# Swaps in a minibinder against RecX

The target is the regulatory protein RecX from Methanomicrobia, or possibly one domain of it. Its binding site spans helices and loops, with a hydrophobic patch beside charged side chains and exposed backbone.

Target sequence: MAEIAPAEAIRLFEERMAQGRYREAAKIREDYSLSAEPLQDAVRREYSRVLGIGEYSLAAELAKEYGLSKKMVVEAASRSFVRKVDGEQYKAAAEFAKKYDLPPEMVREAAIRAYNKSMDFGLAKNAADIAVDFELPDDMRIAAAEKAFAAHMDSGLYNKALKVAREYGLSPDLLREAETKAKGRR

Starting binder, 90 residues: SKAELRMEMLETIHELAENPGADPKKGAEQIAELAKLISKYFGLSEKEVAEKLEKLFAMPGISKKVSALGKNVKNKKTFEKFVKDLLKAA

Co-folded model of the target and the binder:
Amino acid sequence: MAEIAPAEAIRLFEERMAQGRYREAAKIREDYSLSAEPLQDAVRREYSRVLGIGEYSLAAELAKEYGLSKKMVVEAASRSFVRKVDGEQYKAAAEFAKKYDLPPEMVREAAIRAYNKSMDFGLAKNAADIAVDFELPDDMRIAAAEKAFAAHMDSGLYNKALKVAREYGLSPDLLREAETKAKGRR
Amino acid sequence: SKAELRMEMLETIHELAENPGADPKKGAEQIAELAKLISKYFGLSEKEVAEKLEKLFAMPGISKKVSALGKNVKNKKTFEKFVKDLLKAA
Repeated sequence: MAEIAPAEAIRLFEERMAQGRYREAAKIREDYSLSAEPLQDAVRREYSRVLGIGEYSLAAELAKEYGLSKKMVVEAASRSFVRKVDGEQYKAAAEFAKKYDLPPEMVREAAIRAYNKSMDFGLAKNAADIAVDFELPDDMRIAAAEKAFAAHMDSGLYNKALKVAREYGLSPDLLREAETKAKGRR
Repeated sequence: SKAELRMEMLETIHELAENPGADPKKGAEQIAELAKLISKYFGLSEKEVAEKLEKLFAMPGISKKVSALGKNVKNKKTFEKFVKDLLKAA
């Protein structure tokens, strides 16, 4: 393994960063224990370039990883969030907003849209899981679980319906209905 | 059962569309499994379905397109139309 002077390691980092070879740049930083300050000008230039071509998630990641300003992290992350919402990637938007500590209201609004999209797509169980994961109101969680239960019952998938009823604590009447049908099938 | 297969295909399509390219290894595995399920269900070439799915989920705005096509998936008939429309979009 070749050893090189710190100044040369910084130049290698700058070259890799400018080429978009981020894993190699990160390895150079780690291998040579480079401090952040001499690297930040190169990272800022790449941040500006990728932000300008619409690579907002990448820009946010670079800013966060190399300790650029909080303002730069939030600007890129907010643009990435808006792009995801515009693309109807609502669950991804909610998860992304949590990762970058965007306002809790943004997380909740995206999560509600993710819930509604899953309900519209016929994936009520996924909607119930989103309600749990993002701590949405109990009535939303129960409504989705009841819809998932009904869909499984209508499809003859009684053991799946029973599992949903148990997992989400659905009413005793629904639990008994699923149990009875599952036993009757064998 | 066929109902379980349809649900599994629908879940996989939704997940692939939600964050395309975020995890390329997982995405490739999901496309391969989806191609197997779709080809078995519709009696289609697994290779041809896989190629179409790879192209489809690489398209910009695929989450929006999947959402629009999937609005009325309620039963076997609407599911089959949804998948056929999806493959045509590739």

At the start, the binder's helices 1, 4 and 5 surround target Phe121 and Leu123, while binder Glu18 meets the target stretch from Gln89 to Ala92. No experiment backs the structures or binding outcomes here; all are computed predictions. Each design makes one swap in the template, meaning the best binder so far.

## p.Ser63Val

With p.Ser63Val, the binder is predicted to bind far more weakly than the template. Binder Ser63, in helix 4, only grazes target Gly87, Gln89 and Lys117, yet the valine design cannot be placed reliably. Such light contacts do not explain the loss, and serine stays.

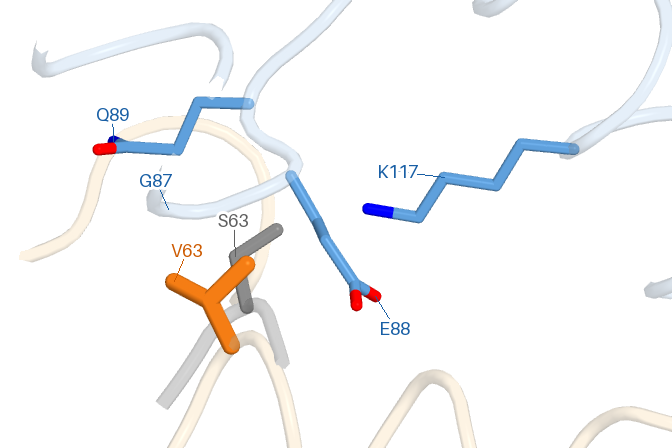
The p.Ser63Val swap, old side chain gray and new orange, with target Gly87, Glu88, Gln89 and Lys117 in blue. These views use one predicted model apiece and draw its polar contacts as dashes; the text counts only contacts that most of the models share.

## p.Pro20Val

For p.Pro20Val, we expect stronger binding than the template's. Either residue in this binder loop just brushes target Gln89. Elsewhere, binder Ala17 gains a backbone hydrogen bond to that glutamine and binder Ser67 settles against target Glu88, while binder Lys64 loses its bond to the backbone of target Asp86. Removing proline may let the end of helix 1 adjust. This design becomes the template.

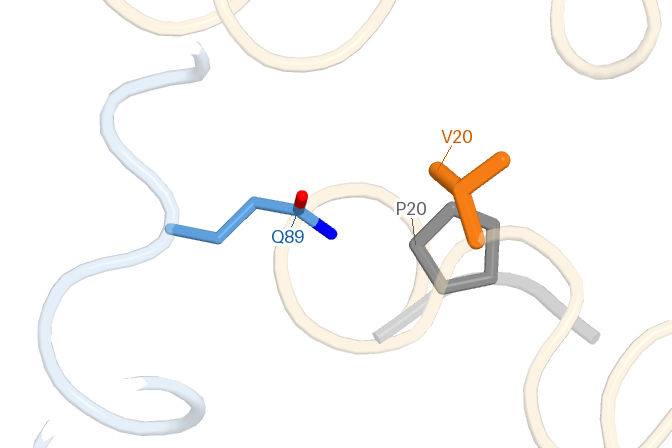
The p.Pro20Val swap beside target Gln89.

## p.Val66Trp

Against the template, p.Val66Trp is predicted to be weaker. Both side chains reach target Phe121 from helix 4. With tryptophan, binder Phe82 loses that ring and binder Lys71 picks it up. Despite new hydrogen bonds to target Ser118 and Gln89 elsewhere, the bulky indole probably disturbs the packing. Valine stays.

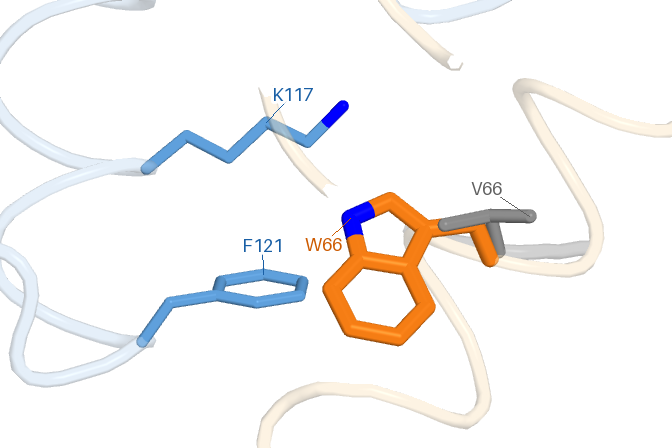
The p.Val66Trp swap with target Lys117 and Phe121.

## p.Glu18Arg

The p.Glu18Arg design binds far more weakly than the template in the prediction. Binder Glu18 hydrogen-bonds to the backbone of target Tyr90, Lys91 and Ala92 and forms a salt bridge with target Lys117. Arginine holds no stable contact, and the binder sits differently. A positive charge likely clashes with a site suited to a carboxylate. The swap is dropped.

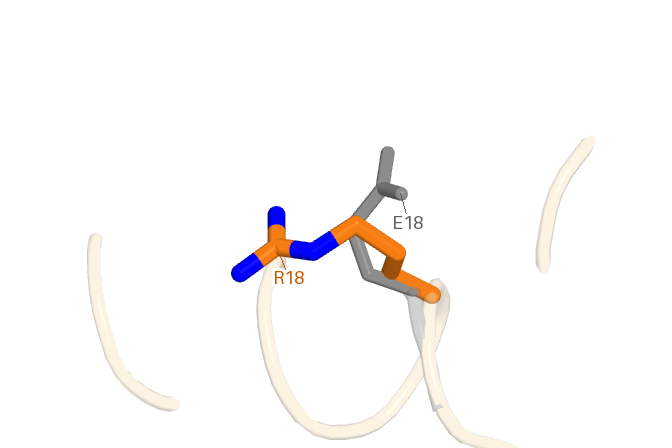
The p.Glu18Arg swap, with the old binder overlaid on the new pose and no target residue near enough to draw.

## p.Leu10Arg

For p.Leu10Arg, we expect weaker binding than the template's. Arginine keeps leucine's contact from helix 1 to target Leu123 and adds a hydrogen bond to the backbone of target Phe121. However, binder Glu4, Glu18 and Val66 lose their packing against target Lys160, Lys91 and Phe121, respectively. Those losses seem to outweigh the new bond, and leucine stays.

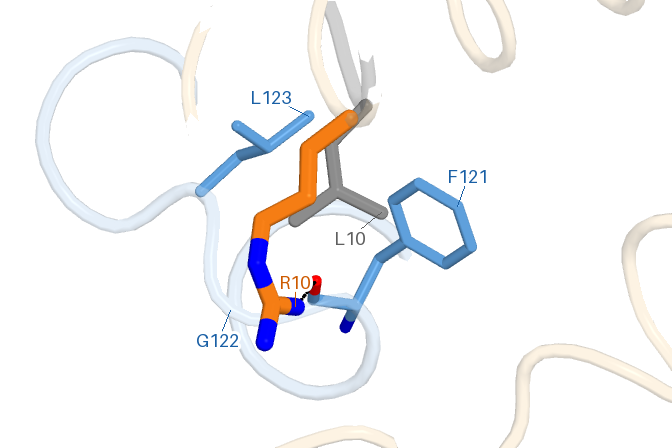
The p.Leu10Arg swap with target Phe121, Gly122 and Leu123.

## p.His14Asp

Compared with the template, p.His14Asp is modelled as far weaker. Binder His14, in helix 1, rests against target Phe121 and Leu123. Aspartate finds no lasting contact and the pose changes, plausibly because a short, charged side chain is costly to bury against hydrophobic ones. The template is unchanged.

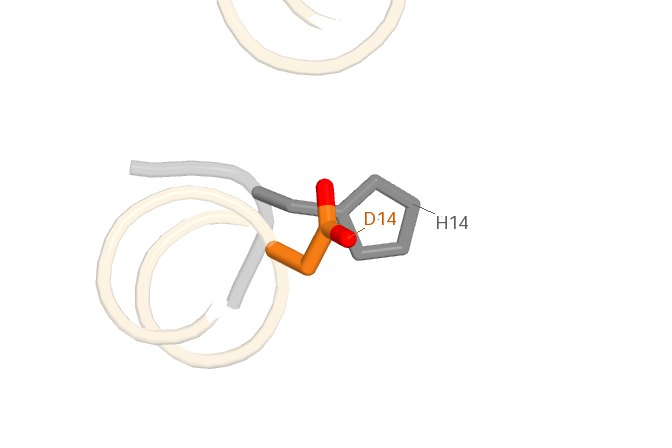
The p.His14Asp swap, with the old binder overlaid on the new pose and no target residue within drawing range.

## p.His14Ile

With p.His14Ile, the binder is predicted to bind far more weakly than the template. Isoleucine still meets target Phe121 and Leu123, and contacts with target Asn126 and Asp86 appear elsewhere. But binder Val66 and Phe82 lose target Phe121, and binder Ser67 stops packing against target Glu88. Hydrophobicity alone seems insufficient; the branched shape may fit less well than a flat ring. The swap is dropped.

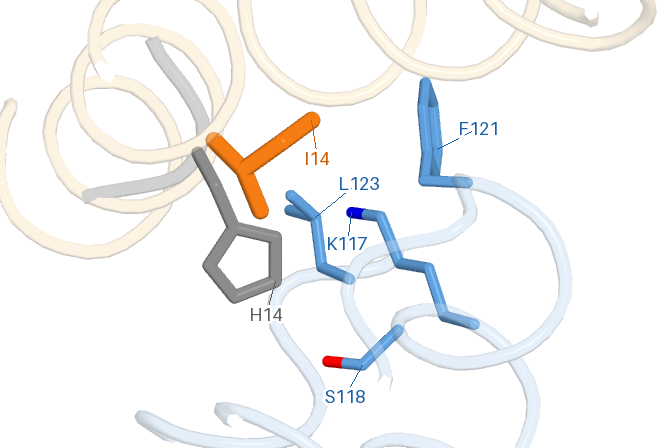
The p.His14Ile swap with target Lys117, Ser118, Phe121 and Leu123.

## p.Val20Phe

For p.Val20Phe, we expect much weaker binding than the template's. Binder Val20 only skims target Gln89, and phenylalanine leaves the complex without a dependable arrangement. The loop may lack room for a ring, though the contacts do not establish this. Valine stays.

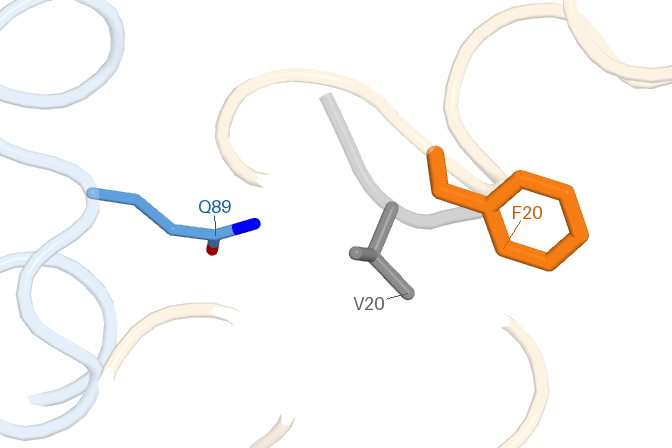
The p.Val20Phe swap beside target Gln89.

## p.Phe82Tyr

Against the template, p.Phe82Tyr is computed to be weaker. Either ring reaches target Phe121 from helix 5. With tyrosine, binder Glu18 loses its bond to the backbone of target Tyr90, and binder Ser67 its packing against target Glu88. The added hydroxyl may nudge the wider interface. Phenylalanine stays.

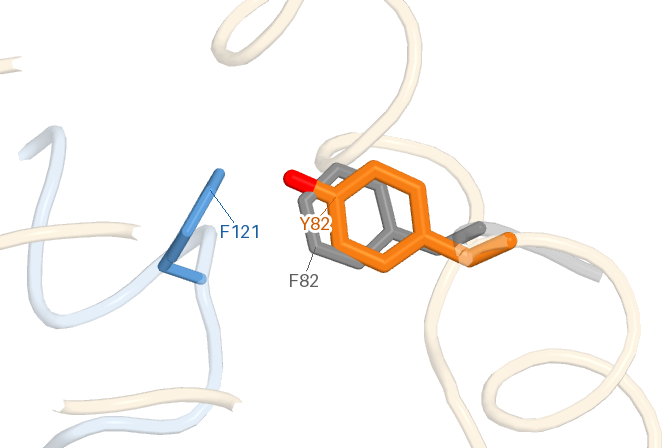
The p.Phe82Tyr swap beside target Phe121.

## p.Glu18Val

The p.Glu18Val design is predicted to bind far more weakly than the template. No trustworthy pose emerges. Valine's side chain can supply neither glutamate's hydrogen bonds to the target backbone nor its salt bridge with target Lys117, which probably accounts for the loss. Glutamate stays.

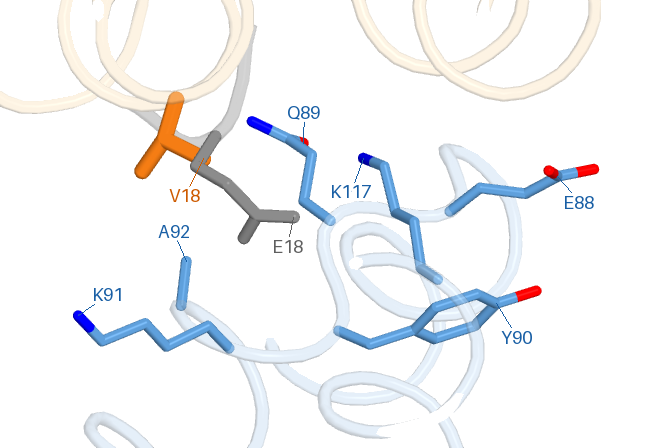
The p.Glu18Val variant overlaid on the earlier pose, with target Glu88 through Ala92 and Lys117.

## p.Ser67Leu

For p.Ser67Leu, expected binding is far weaker than the template's. Binder Ser67, in helix 4, hydrogen-bonds to target Glu88 and Lys117. Leucine leans against both and against target Phe121, but cannot form those bonds. Binder Val66 also loses target Phe121, and binder Glu4 its packing against target Lys160. The extra bulk may crowd this polar spot, and serine stays.

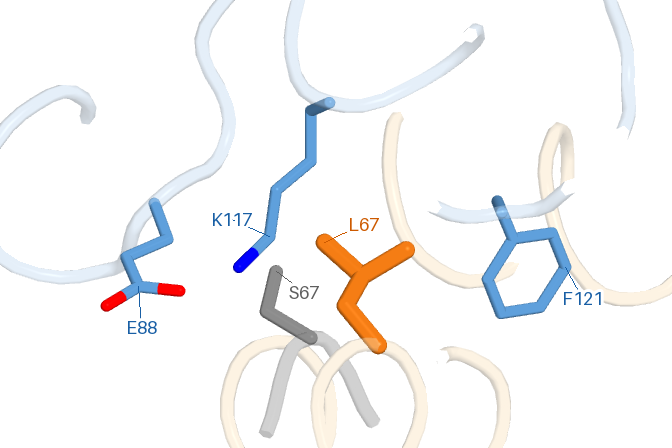
The p.Ser67Leu swap with target Glu88, Lys117 and Phe121.

## p.Glu18Gln

Relative to the template, p.Glu18Gln is predicted to be far weaker. Glutamine has nearly glutamate's shape, yet the binder's placement becomes uncertain. Together with the arginine and valine designs, this suggests that the negative charge itself matters, both for target Lys117 and for the target's backbone amides. The swap is dropped.

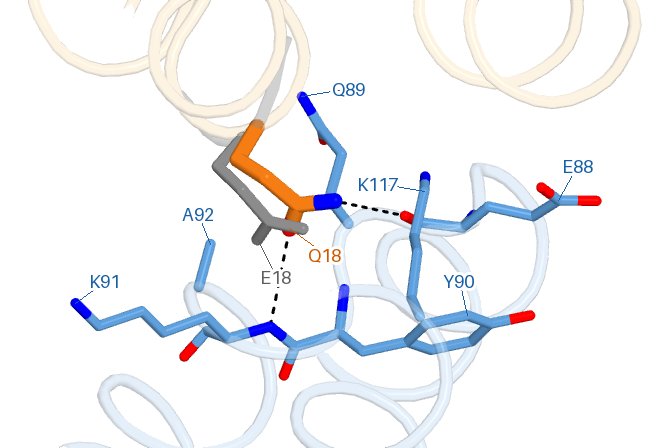
The p.Glu18Gln swap with target Glu88 through Ala92 and Lys117.

## p.Leu10Tyr

With p.Leu10Tyr, the modelled binder binds more weakly than the template. Tyrosine keeps leucine's contact with target Leu123, and both touches target Phe121 and bonds to its backbone. Binder Met7 and Lys71 gain contacts too. Yet binder Glu4 and Val66 lose the same packing as with arginine, and binder Ser67 no longer rests on target Glu88. Larger residues here may shift the binder, so leucine stays.

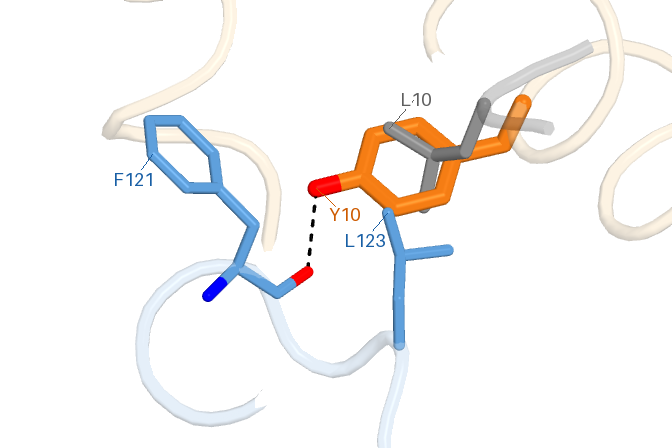
The p.Leu10Tyr swap with target Phe121 and Leu123.

## p.Ser67Gln

For p.Ser67Gln, we expect far weaker binding than the template's. Glutamine could in principle replace serine's hydrogen bonds to target Glu88 and Lys117, but the design finds no convincing pose. Polarity apparently cannot make up for added length. Serine stays.

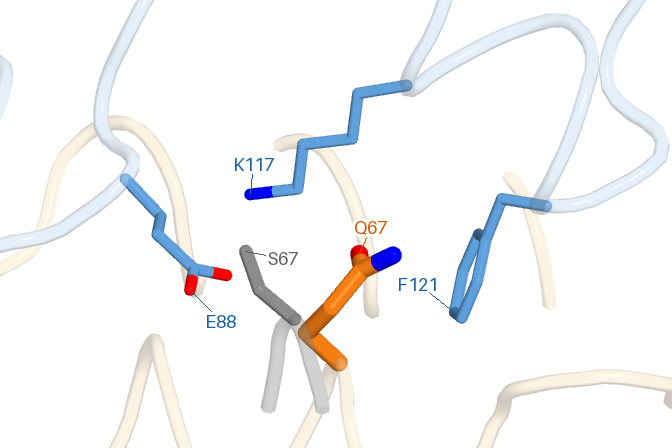
The p.Ser67Gln swap with target Glu88, Lys117 and Phe121.

## p.His14Phe

Against the template, p.His14Phe is predicted to be stronger. Phenylalanine keeps histidine's contacts with target Phe121 and Leu123 and extends to target Lys91, Lys117 and Ser118. Binder Glu15 gains a salt bridge with target Lys91, and binder Ser63 a hydrogen bond to the backbone of target Gly87. A larger, nonpolar flat ring seems to fill this pocket better. This design becomes the template.

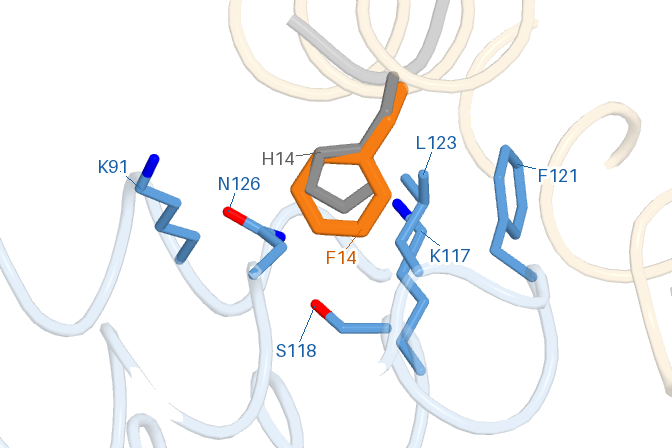
The p.His14Phe swap with target Lys91, Lys117, Ser118, Phe121, Leu123 and Asn126.

## p.Ser67Glu

The p.Ser67Glu design is computed to bind far more weakly than the template. In this template, binder Ser67 simply rests against target Glu88, and glutamate yields no reliable pose. Charge repulsion may contribute, but greater size is what leucine, glutamine and glutamate share. Serine stays.

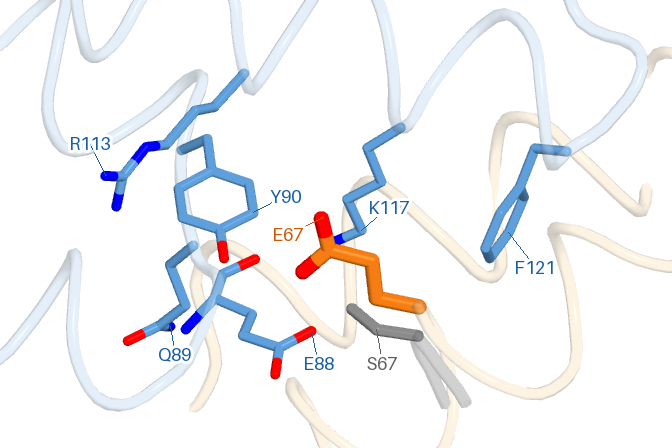
The p.Ser67Glu variant overlaid on the earlier pose, with target Glu88, Gln89, Tyr90, Arg113, Lys117 and Phe121.

## p.Phe14Met

For p.Phe14Met, we expect weaker binding than the template's. Methionine still meets target Lys117, Ser118, Phe121 and Leu123 but misses target Lys91, which also loses its salt bridge with binder Glu15. A flexible chain may support that lysine less well than a ring does. Phenylalanine stays.

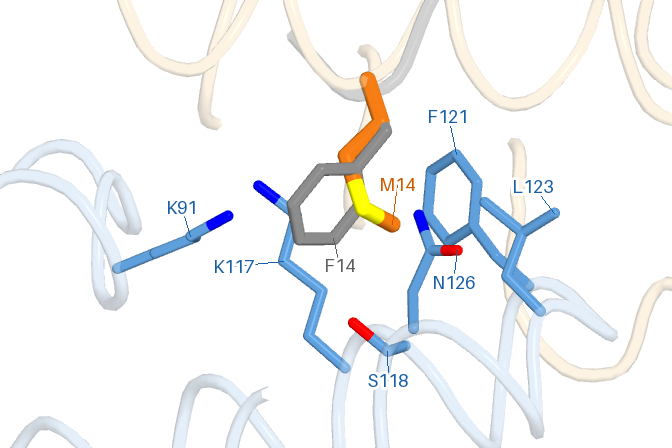
The p.Phe14Met swap with target Lys91, Lys117, Ser118, Phe121, Leu123 and Asn126.

## p.Pro20Val + p.His14Phe

The best design overall carries p.Pro20Val + p.His14Phe. It is predicted to bind far more strongly than the starting binder, and its interface is modelled with confidence.

Final sequence: SKAELRMEMLETIFELAENVGADPKKGAEQIAELAKLISKYFGLSEKEVAEKLEKLFAMPGISKKVSALGKNVKNKKTFEKFVKDLLKAA

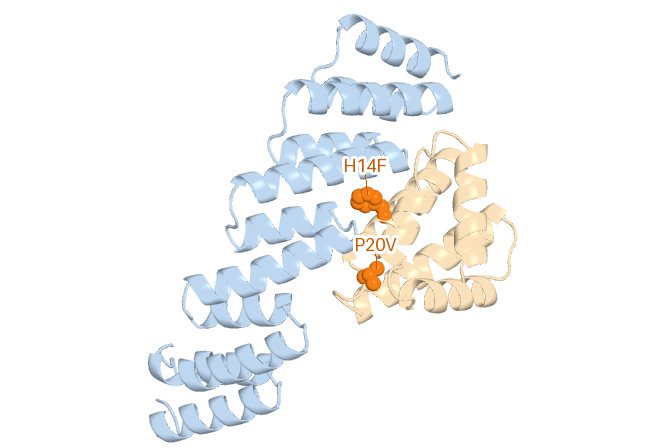
The final complex, target pale blue and binder pale orange, with the side chains from p.Pro20Val + p.His14Phe as orange spheres.

## What RecX wants from a binder

The predictions favor two anchors on the binder's helix 1. One is glutamate at position 18, engaging target Lys117 and the backbone of target Tyr90 through Ala92. The other is phenylalanine at position 14, spanning from target Lys91 to target Phe121 and Leu123. Around that hydrophobic patch, they favor keeping binder Leu10, Val66 and Phe82 over the larger or more polar replacements tried. Near target Gly87 to Gln89, they favor small serines at binder positions 63 and 67 and a compact valine at 20.

They argue against removing the negative charge at binder position 18, giving up the ring at 14, or adding bulk at 67 or a large ring at 20. An extra local hydrogen bond, as at binder position 10, appears to be a poor trade when packing elsewhere is lost.